# Tuning a nanobody against a fungal methyltransferase domain

A tyrosine, set in a loop between a lysine and a threonine, marks the binding site on this methyltransferase-domain-containing protein from Agaricomycetes. The binder is a 120-residue nanobody. All structures and binding outcomes here are computed, not measured.

Target sequence: MDDFLSDTAALFGDVPHDDGTIRYGPLVLTVAPKEGKANTLLADHLFSPSLLLAELIERGLISLERKTVVELGAGCALPSLLSATLINSPSLLVITDYPDQGIIRNLTENVARNRAHYQEACSVNTAGYEWGQDASPLLEGASDHSDGFDVVIMSDLLHFDSSHDVLLQSLISLLRRTSSARAYIAAGKYTPPHVCDHFVQEARRAGIVMDEGEVEGVWRGSLEVSGGGLDREQLGVRKSMCRWWIGRWENPAAK

Starting nanobody: QVQLQESGGGLVQAGGSLRLSCAASGSTSNILAMGWYRQAPGKQRELVAAIFYSGMTLYANSVKGRFTISRDNAANTVYLQMNSLKPEDTAVYYCNVLKIKPQTLYEQYWGQGTQVTVSS

Folding the sequences together gives this model.
Amino acid sequence: MDDFLSDTAALFGDVPHDDGTIRYGPLVLTVAPKEGKANTLLADHLFSPSLLLAELIERGLISLERKTVVELGAGCALPSLLSATLINSPSLLVITDYPDQGIIRNLTENVARNRAHYQEACSVNTAGYEWGQDASPLLEGASDHSDGFDVVIMSDLLHFDSSHDVLLQSLISLLRRTSSARAYIAAGKYTPPHVCDHFVQEARRAGIVMDEGEVEGVWRGSLEVSGGGLDREQLGVRKSMCRWWIGRWENPAAK
Amino acid sequence: QVQLQESGGGLVQAGGSLRLSCAASGSTSNILAMGWYRQAPGKQRELVAAIFYSGMTLYANSVKGRFTISRDNAANTVYLQMNSLKPEDTAVYYCNVLKIKPQTLYEQYWGQGTQVTVSS
């Protein structure tokens, strides 16, 4: 009977002895309730793209060293906050999500809770930001890079093509017009292939080269990860259920 | 708004089968997943099975191999085939729809529930 109750508690969420926290290395993160406890089931699957990106950052396969970074739709902000703890940290993180009071409060709490672990040279800010809206408030925080960020992180944002136009508009506005600027985009396989392909095609039409990355079926991270039923086998399963892309300007000067 | 109509519940002897259905109507765009939850008296509501827009499925460990979720996209209807029923499966079964709202917001919609009673 423990298996039945354990499954139930994980899927319904906030049971008194199930605290709903994820631990990744030094980080302690909570996931915002976006609508009750049903998010626990979907958060496990929707969180998988952030686990993939975090592993890639941990392993140095994505380097954010001294870069200015913006994360869209960050949720608990795992990839960004992990990067702030690493010796080769970014110089600036602007971590954004939908401007809902509960979502932004959880994001801000995650940032504050973990601040002792960030590199001193890494500035970490949070902001509400609705895709397709004026990006100027975010860009003002990047004084060295008022024409964009060196890196844009998009974890698990491709669900339906009806949002792709505004999401792409934001990417174009935020991605610095240099040859070294990168977008790191990940999606879960619960997003149909043709939906992901639609975003990739629209990005390419806008002059952003999109190269699909490889995904290994085994977890290669060395940092401890726990909470939410995660063990090393489950981490490998979760990683294998993702796709990811590296975006870059084909011709940074053209616009 | 999404409206959900469940059917197919009832009384069945242990080892028997039932098929639940749930038809969704109203604003059915941007549905990420449809699924079934259950709640026995004095217990918390628990997920039984879900099916994503992509066709990916999830099951509670207690029902794997016995229950099958499926979807008819044309009718916006989800089905739960319940085989080898046990008295422990006795509960009110609720249909659930999870929609994506702007960006990363989610909304859940619930049916009114259908009783499943498994007698020994």
């Amino acid at each position: 009977m423990d298996d039945f109750l354990s499954d139930t508690a994980a899927l319904f969420g906030d049971v008194p002895h199930d605290d709903g926290t994820i631990r990744y290395g030094p980080l302690v993160l909570t996931v915002a309730p976006k609508e009750g406890k049903a998010n626990t089931l979907l958060a496990d699957h929707l969180f998988s793209p952030s686990l993939l990106l975090a592993e890639l950052i941990e392993r140095g396969l994505i380097s954010l060293e001294r870069k200015t970074v913006v994360e869209l739709g960050a949720g608990c902000a795992l990839p960004s906050l992990l990067s702030a703890t690493l010796i080769n940290s970014p110089s600036l993180l602007v971590i954004t999500d939908y401007p809902d009071q509960g979502i932004i409060r959880n994001l801000t709490e995650n940032v504050a809770r973990n601040r002792a672990h960030y590199q001193e040279a890494c500035s970490v800010n949070t902001a509400g930001y609705e895709w397709g809206q004026d990006a100027s408030p975010l860009l003002e925080g990047a004084s060295d890079h008022s024409d964009g960020f060196d890196v844009v992180i998009m974890s698990d944002l491709l669900h339906f093509d009806s949002s792709h136009d505004v999401l792409l508009q934001s990417l174009i506005s935020l991605l610095r017009r240099t040859s070294s600027a990168r977008a790191y985009i990940a999606a879960g396989k619960y997003t149909p292939p043709h939906v992901c392909d639609h975003f990739v095609q629209e990005a390419r039409r806008a002059g952003i080269v999109m190269d699909e990355g490889e995904v290994e079926g085994v977890w290669r991270g060395s940092l401890e990860v726990s909470g939410g039923g995660l063990d090393r086998e489950q981490l490998g399963v979760r990683k294998s259920m993702c796709r990811w892309w590296i975006g870059r300007w084909e011709n940074p000067a053209a616009k | 708004q999404v409206q959900l109509q469940e059917s197919g519940g009832g009384l069945v002897q242990a080892g028997g089968s039932l098929r639940l259905s749930c038809a969704a109507s109203g604003s059915t765009s941007n549905i990420l997943a449809m699924g079934w939850y259950r709640q026995a008296p004095g217990k918390q509501r628990e997920l039984v099975a879900a099916i994503f827009y992509s066709g990916m499925t999830l099951y509670a460990n207690s029902v794997k191999g016995r229950f099958t979720i499926s979807r008819d996209n044309a009718a916006n209807t989800v089905y739960l085939q319940m085989n080898s029923l046990k008295p422990e499966d006795t509960a009110v079964y609720y249909c659930n729809v999870l929609k994506i709202k702007p960006q990363t917001l989610y909304e859940q919609y619930w049916g009114q529930g259908t009783q499943v009673t498994v007698s020994s």

Numbering runs sequentially along each chain, without an antibody scheme. Mutations are always in the binder, and each variant is built from and compared with the running best, initially the starting nanobody.

## 1. Leu98→Phe and Glu107→Arg

Is this variant predicted to bind more strongly or more weakly? More weakly, so it is set aside.

Before mutation, these CDR3 residues rest against the target's Leu42 and Glu35, respectively. The variant has no reliable placement, leaving it unclear whether the added ring or the reversed charge is responsible.

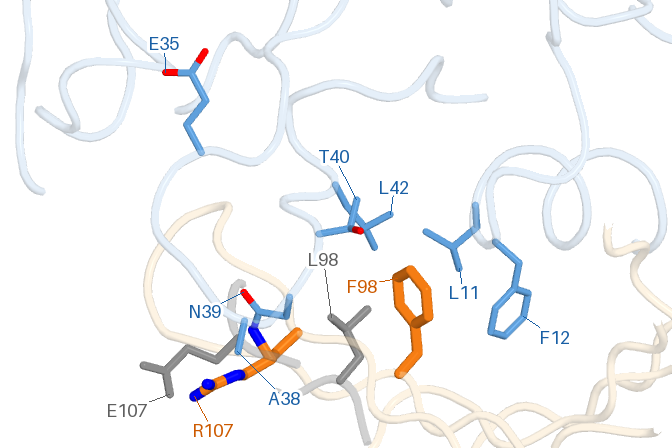
Leu98→Phe and Glu107→Arg near the target's Leu42 and Glu35, with old side chains gray, new ones orange and target residues blue. Each close-up shows one of several predicted models, with close polar atoms joined by dashes; the description keeps to bonds found in a majority of the models.

## 2. Ala50→Met and Leu58→Ile

Do these CDR2 mutations enhance predicted binding? Yes, and both are carried forward.

Ala50 makes no consistent contact, whereas methionine reaches the target's Leu42. Ile58 only grazes the target's Leu41 and His45, which leucine leans on. The binder shifts, bringing its Leu32 against the target's His159. Methionine's hydrophobic reach plausibly helps, though neither mutation is tested alone.

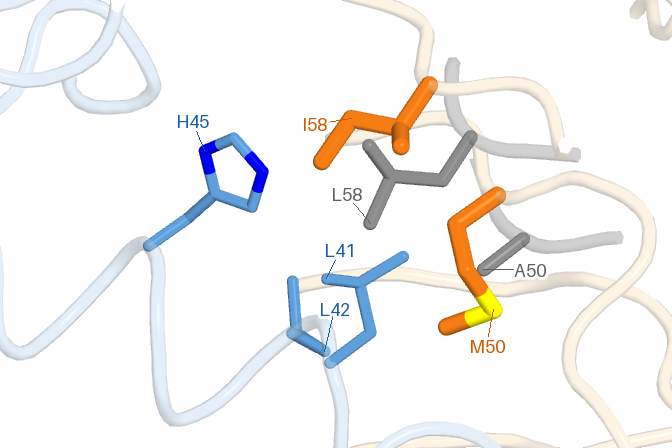
Ala50→Met and Leu58→Ile beside the target's Leu41, Leu42 and His45.

## 3. Pro102→Glu and Thr104→Ile

What is the expected effect on binding? Negative, and heavily so.

In the running best, CDR3's Pro102 brushes the target's Ser163, while Thr104 hydrogen-bonds to the target's Asp97 and sits against its Trp131 and Phe160. The mutations remove a backbone constraint and a hydroxyl and add a charge, but no dependable complex emerges to show what matters.

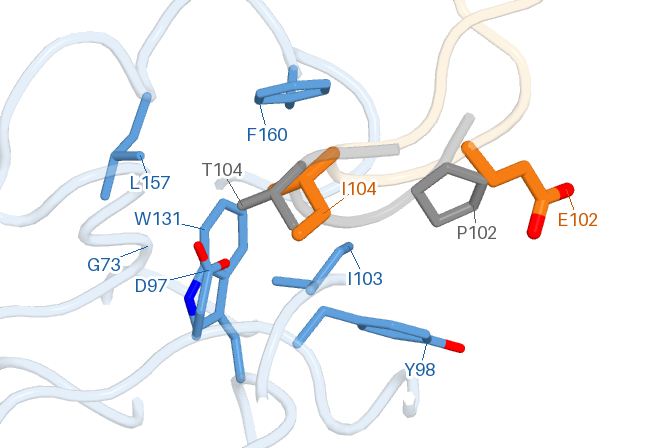
Pro102→Glu and Thr104→Ile with the target's Asp97, Trp131 and Phe160.

## 4. Ile100→Asp and Tyr106→Trp

Does this pair strengthen the modelled hold on the target? No, it becomes much weaker.

Both original CDR3 residues contact the target's His159 and Phe160, and Tyr106 also hydrogen-bonds to that histidine and meets the target's Leu46. The variant's position is uncertain. A charge may suit this ring-lined patch poorly, and tryptophan may not reproduce tyrosine's bond.

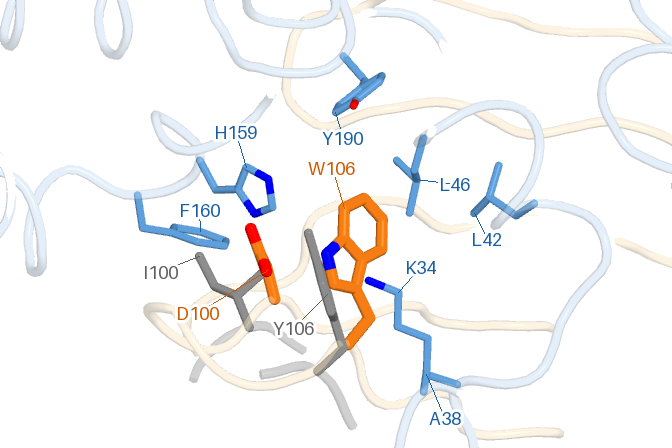
Ile100→Asp and Tyr106→Trp near the target's Leu46, His159 and Phe160.

## 5. Ser54→Ala and Gln103→Phe

Which word fits the predicted binding, stronger or weaker? Weaker.

Both replacements keep their neighbors: the target's Tyr190 and Pro192 for Ala54 in CDR2, and its Tyr98, Glu130 and Trp131 for Phe103 in CDR3. However, hydrogen bonds to the target backbone at Tyr190 and Trp131 disappear. The shifted binder gains other bonds, including a salt bridge from its Lys101 to the target's Glu35, which apparently fail to compensate.

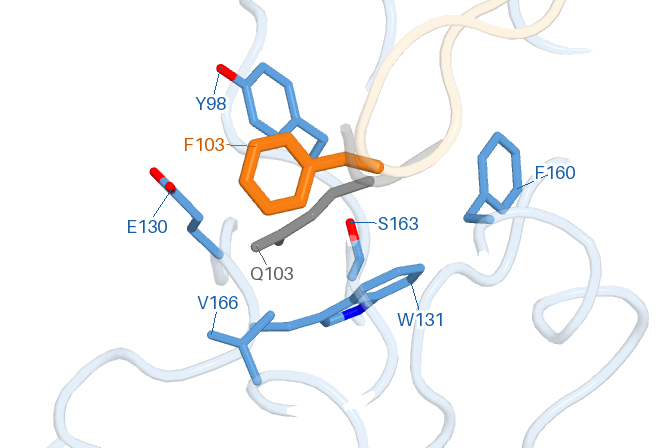
Gln103→Phe beside the target's Tyr98, Glu130 and Trp131.

## 6. Ile58→Leu, Thr104→Ile and Gln108→Asp

Is computed binding enhanced by these three? No, it is greatly diminished.

Of the original residues, only Thr104 is firmly engaged, at the target's Asp97. Ile58 makes glancing contacts, and CDR3's Gln108 makes no lasting ones. The variant cannot be placed with confidence, so sharing Thr104→Ile with variant 3 is a clue rather than proof.

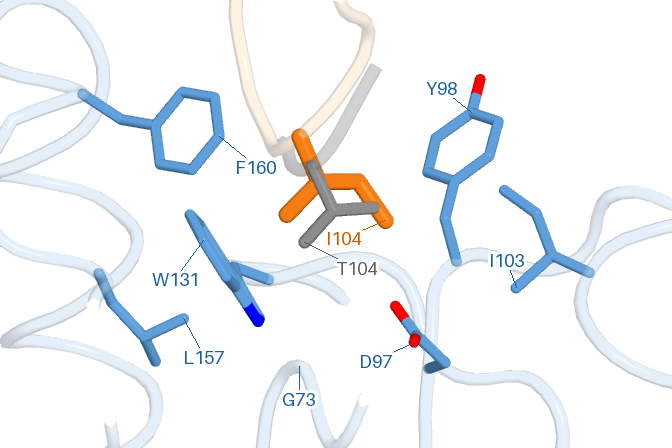
Thr104→Ile among the target's Asp97, Tyr98 and Trp131.

## 7. Pro102→Val and Thr104→Phe

How is this pair expected to affect binding? Very negatively.

Valine removes proline's ring, and phenylalanine puts a large group where threonine fits by the target's Asp97 and Phe160. Crowding or an altered loop shape could be responsible, but there is no trustworthy structure to check.

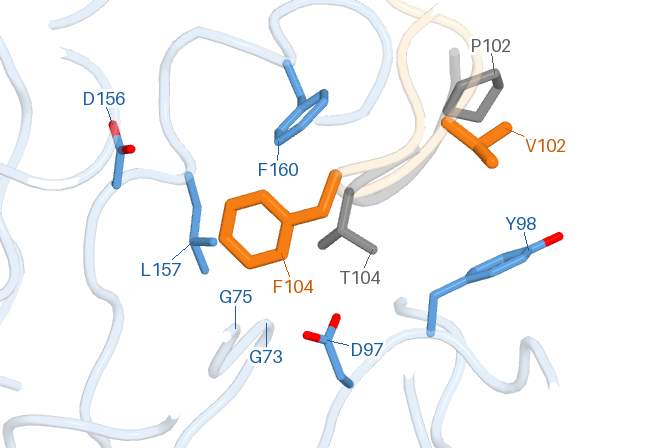
Pro102→Val and Thr104→Phe near the target's Asp97, Leu157 and Phe160.

## 8. Phe52→Leu, Lys101→Tyr and Leu105→Phe

Do these mutations tighten the predicted grip? No, they loosen it sharply.

In the running best, CDR2's Phe52 spans the target's Leu42 and Tyr190. In CDR3, Lys101 skims the target's Phe160 and Leu105 lies against its Tyr98. No clear binding arrangement survives. Leucine may be too small at 52, or the new rings may crowd CDR3.

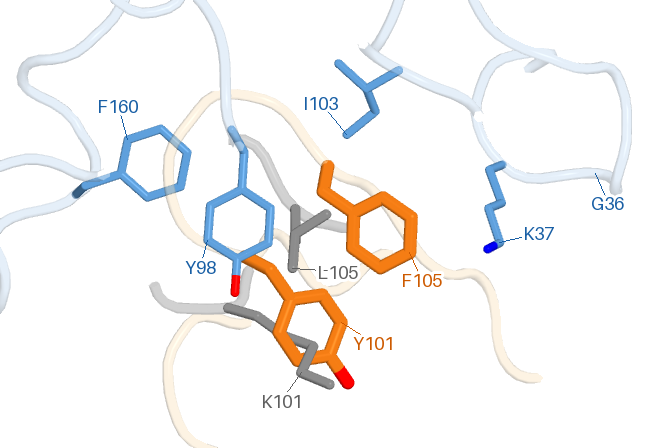
Lys101→Tyr and Leu105→Phe with the target's Tyr98, Ile103 and Phe160.

## 9. Ser54→Gly, Thr104→Asp and Gln108→Glu

Stronger or weaker, according to the prediction? Neither; binding is about equal, and the running best stays.

Gly54 loses serine's bond to the target's Tyr190, Asp104 loses threonine's to its Asp97, and Glu108 remains unengaged. As the binder moves, its Asn30 and Tyr53 meet the target's Phe160, and Tyr53 bonds to the target backbone at His159. These gains may offset the losses, and neither lost bond looks indispensable.

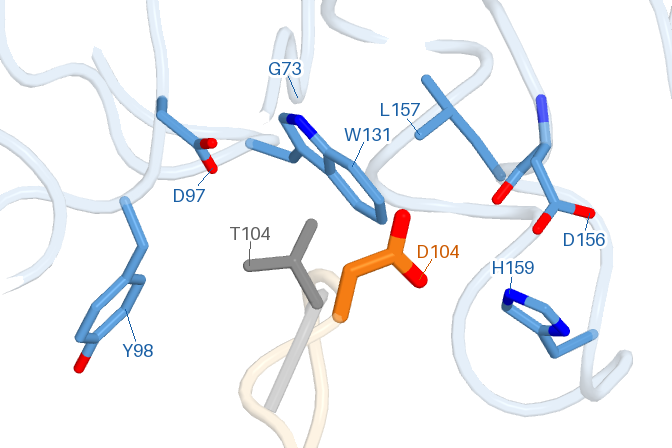
Thr104→Asp beside the target's Trp131, Asp156, Leu157 and His159.

## 10. Phe52→Gly and Leu98→Gly

Does this variant enhance modelled binding? No, it reduces it severely.

Both original side chains cover the target's Leu42, and Phe52 also meets its Tyr190. Glycine offers no side chain to do so, and the variant finds no convincing position. Lost hydrophobic packing is a likely cause, though glycine could also destabilize the nanobody.

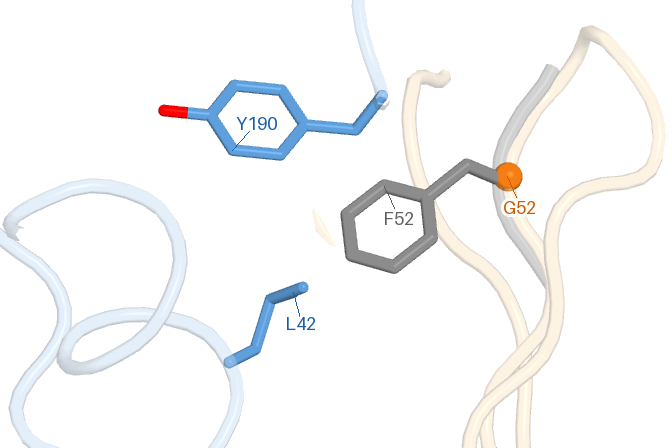
Phe52→Gly by the target's Leu42 and Tyr190, with the variant overlaid on the running best's pose.

## 11. Leu32→Phe and Tyr53→Phe

What is the predicted effect on binding? Positive, making this the running best.

In CDR1, Leu32 contacts only the target's His159, while phenylalanine also reaches its Leu46 and Tyr190. The binder shifts, and Phe53 in CDR2 gives up tyrosine's contact with the target's Pro192. The wider packing at 32 is the likelier benefit, although the mutations are not separated.

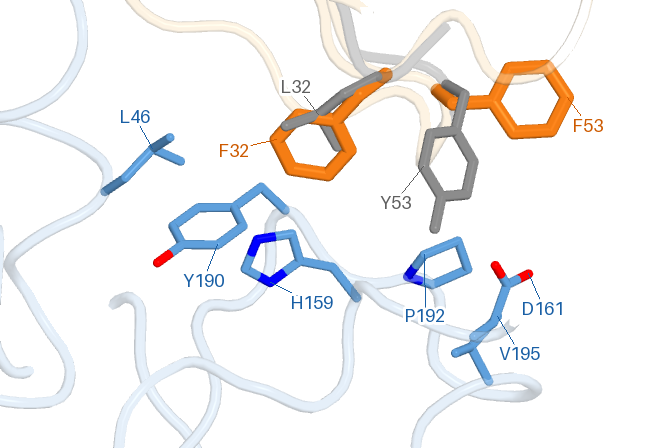
Leu32→Phe and Tyr53→Phe with the target's Leu46, His159, Tyr190 and Pro192.

## 12. Phe32→Leu, Ile58→Leu and Leu105→Gly

Is the computed hold strengthened here? No, it is far weaker.

The variant removes the ring between the target's His159 and Tyr190, reshapes the side chain against its His45, and deletes the one against its Tyr98. Its placement is unreliable. Both leucines are present in the starting nanobody, so the combination may be the problem.

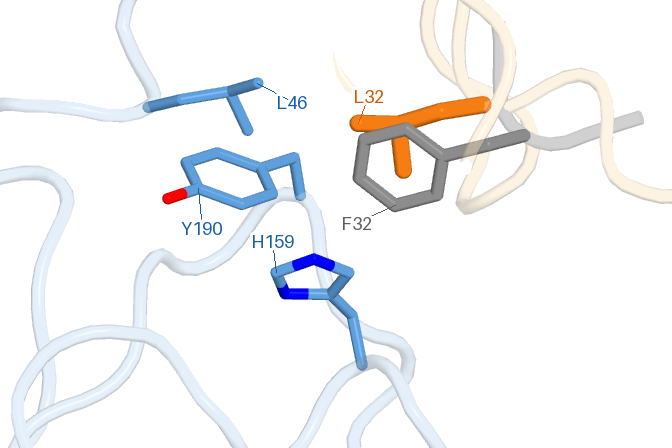
Phe32→Leu near the target's Leu46, His159 and Tyr190.

## 13. Phe53→Arg, Thr104→Ile and Leu105→Gly

Is predicted binding stronger or weaker with this trio? Stronger, and all three are kept.

Where Phe53 is unengaged, arginine forms a salt bridge with the target's Asp161 and lies against its Pro192. The binder shifts, and Ile104 trades the bond to the target's Asp97 for a backbone hydrogen bond to its Lys34. Ile104 also takes over Leu105's contact with the target's Tyr98, and the binder's Gln108 bonds to the target backbone at Asn39.

Ile104 and Gly105 each appear in earlier losing variants, so context matters. Glycine may give isoleucine room to settle.

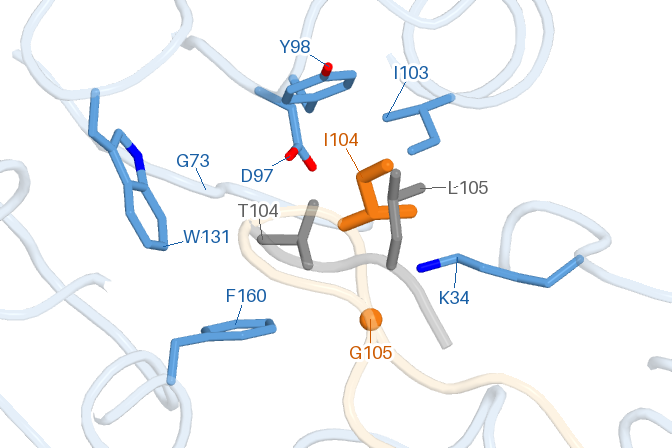
Thr104→Ile and Leu105→Gly among the target's Lys34, Asp97, Tyr98 and Phe160.

## 14. Arg53→Val and Gly105→Trp

Do these mutations enhance the expected binding? No, it falls a long way.

Val53 still meets the target's Pro192 but cannot form the salt bridge. Trp105 reaches the target's Lys34 and Ile103, where glycine only brushes its Phe160, and the shifted binder's Gln108 leaves the target's Asn39. Lost charge pairing and added bulk may both contribute.

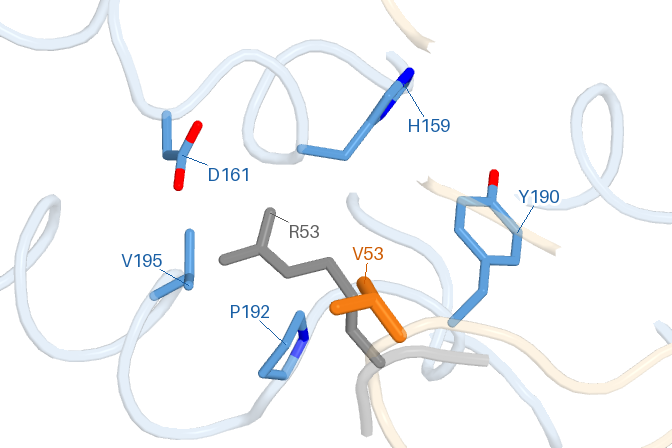
Arg53→Val beside the target's Asp161 and Pro192.

## What this target wants from a binder

The overall best is variant 13, predicted with a confident interface and far better binding than the start. It carries Leu32→Phe, Ala50→Met, Tyr53→Arg, Leu58→Ile, Thr104→Ile and Leu105→Gly.

Final nanobody: QVQLQESGGGLVQAGGSLRLSCAASGSTSNIFAMGWYRQAPGKQRELVAMIFRSGMTIYANSVKGRFTISRDNAANTVYLQMNSLKPEDTAVYYCNVLKIKPQIGYEQYWGQGTQVTVSS

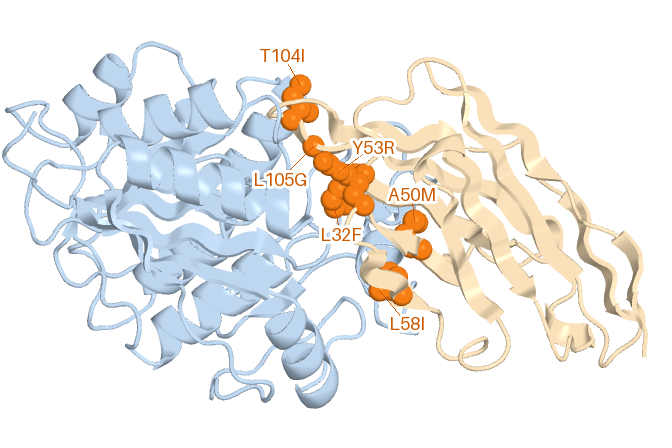
The final complex, with the target pale blue, the binder pale orange and side chains that differ from the start as orange spheres.

Because mutations come in groups, individual preferences are inferences. The predictions favor a hydrophobic center: binder Met50 and Phe52 on the target's Leu42, and binder Phe32, Phe52 and Met56 around its Tyr190. Binder Ile100 and Tyr106 cover the target's His159, with Ile100 also on its Phe160.

Around that center, they favor a positive side chain at binder position 53 for the target's Asp161, and polar groups at 54, 103 and 108 that bond to the target backbone. Against the target's Tyr98, they favor binder Ile104 alongside a compact Gly105.

The changes to avoid, judging by the variants that contain them, are shrinking binder Phe32 or Phe52, charging Ile100, replacing Leu98, Pro102 or Tyr106, and placing a large ring at 103, 104 or 105.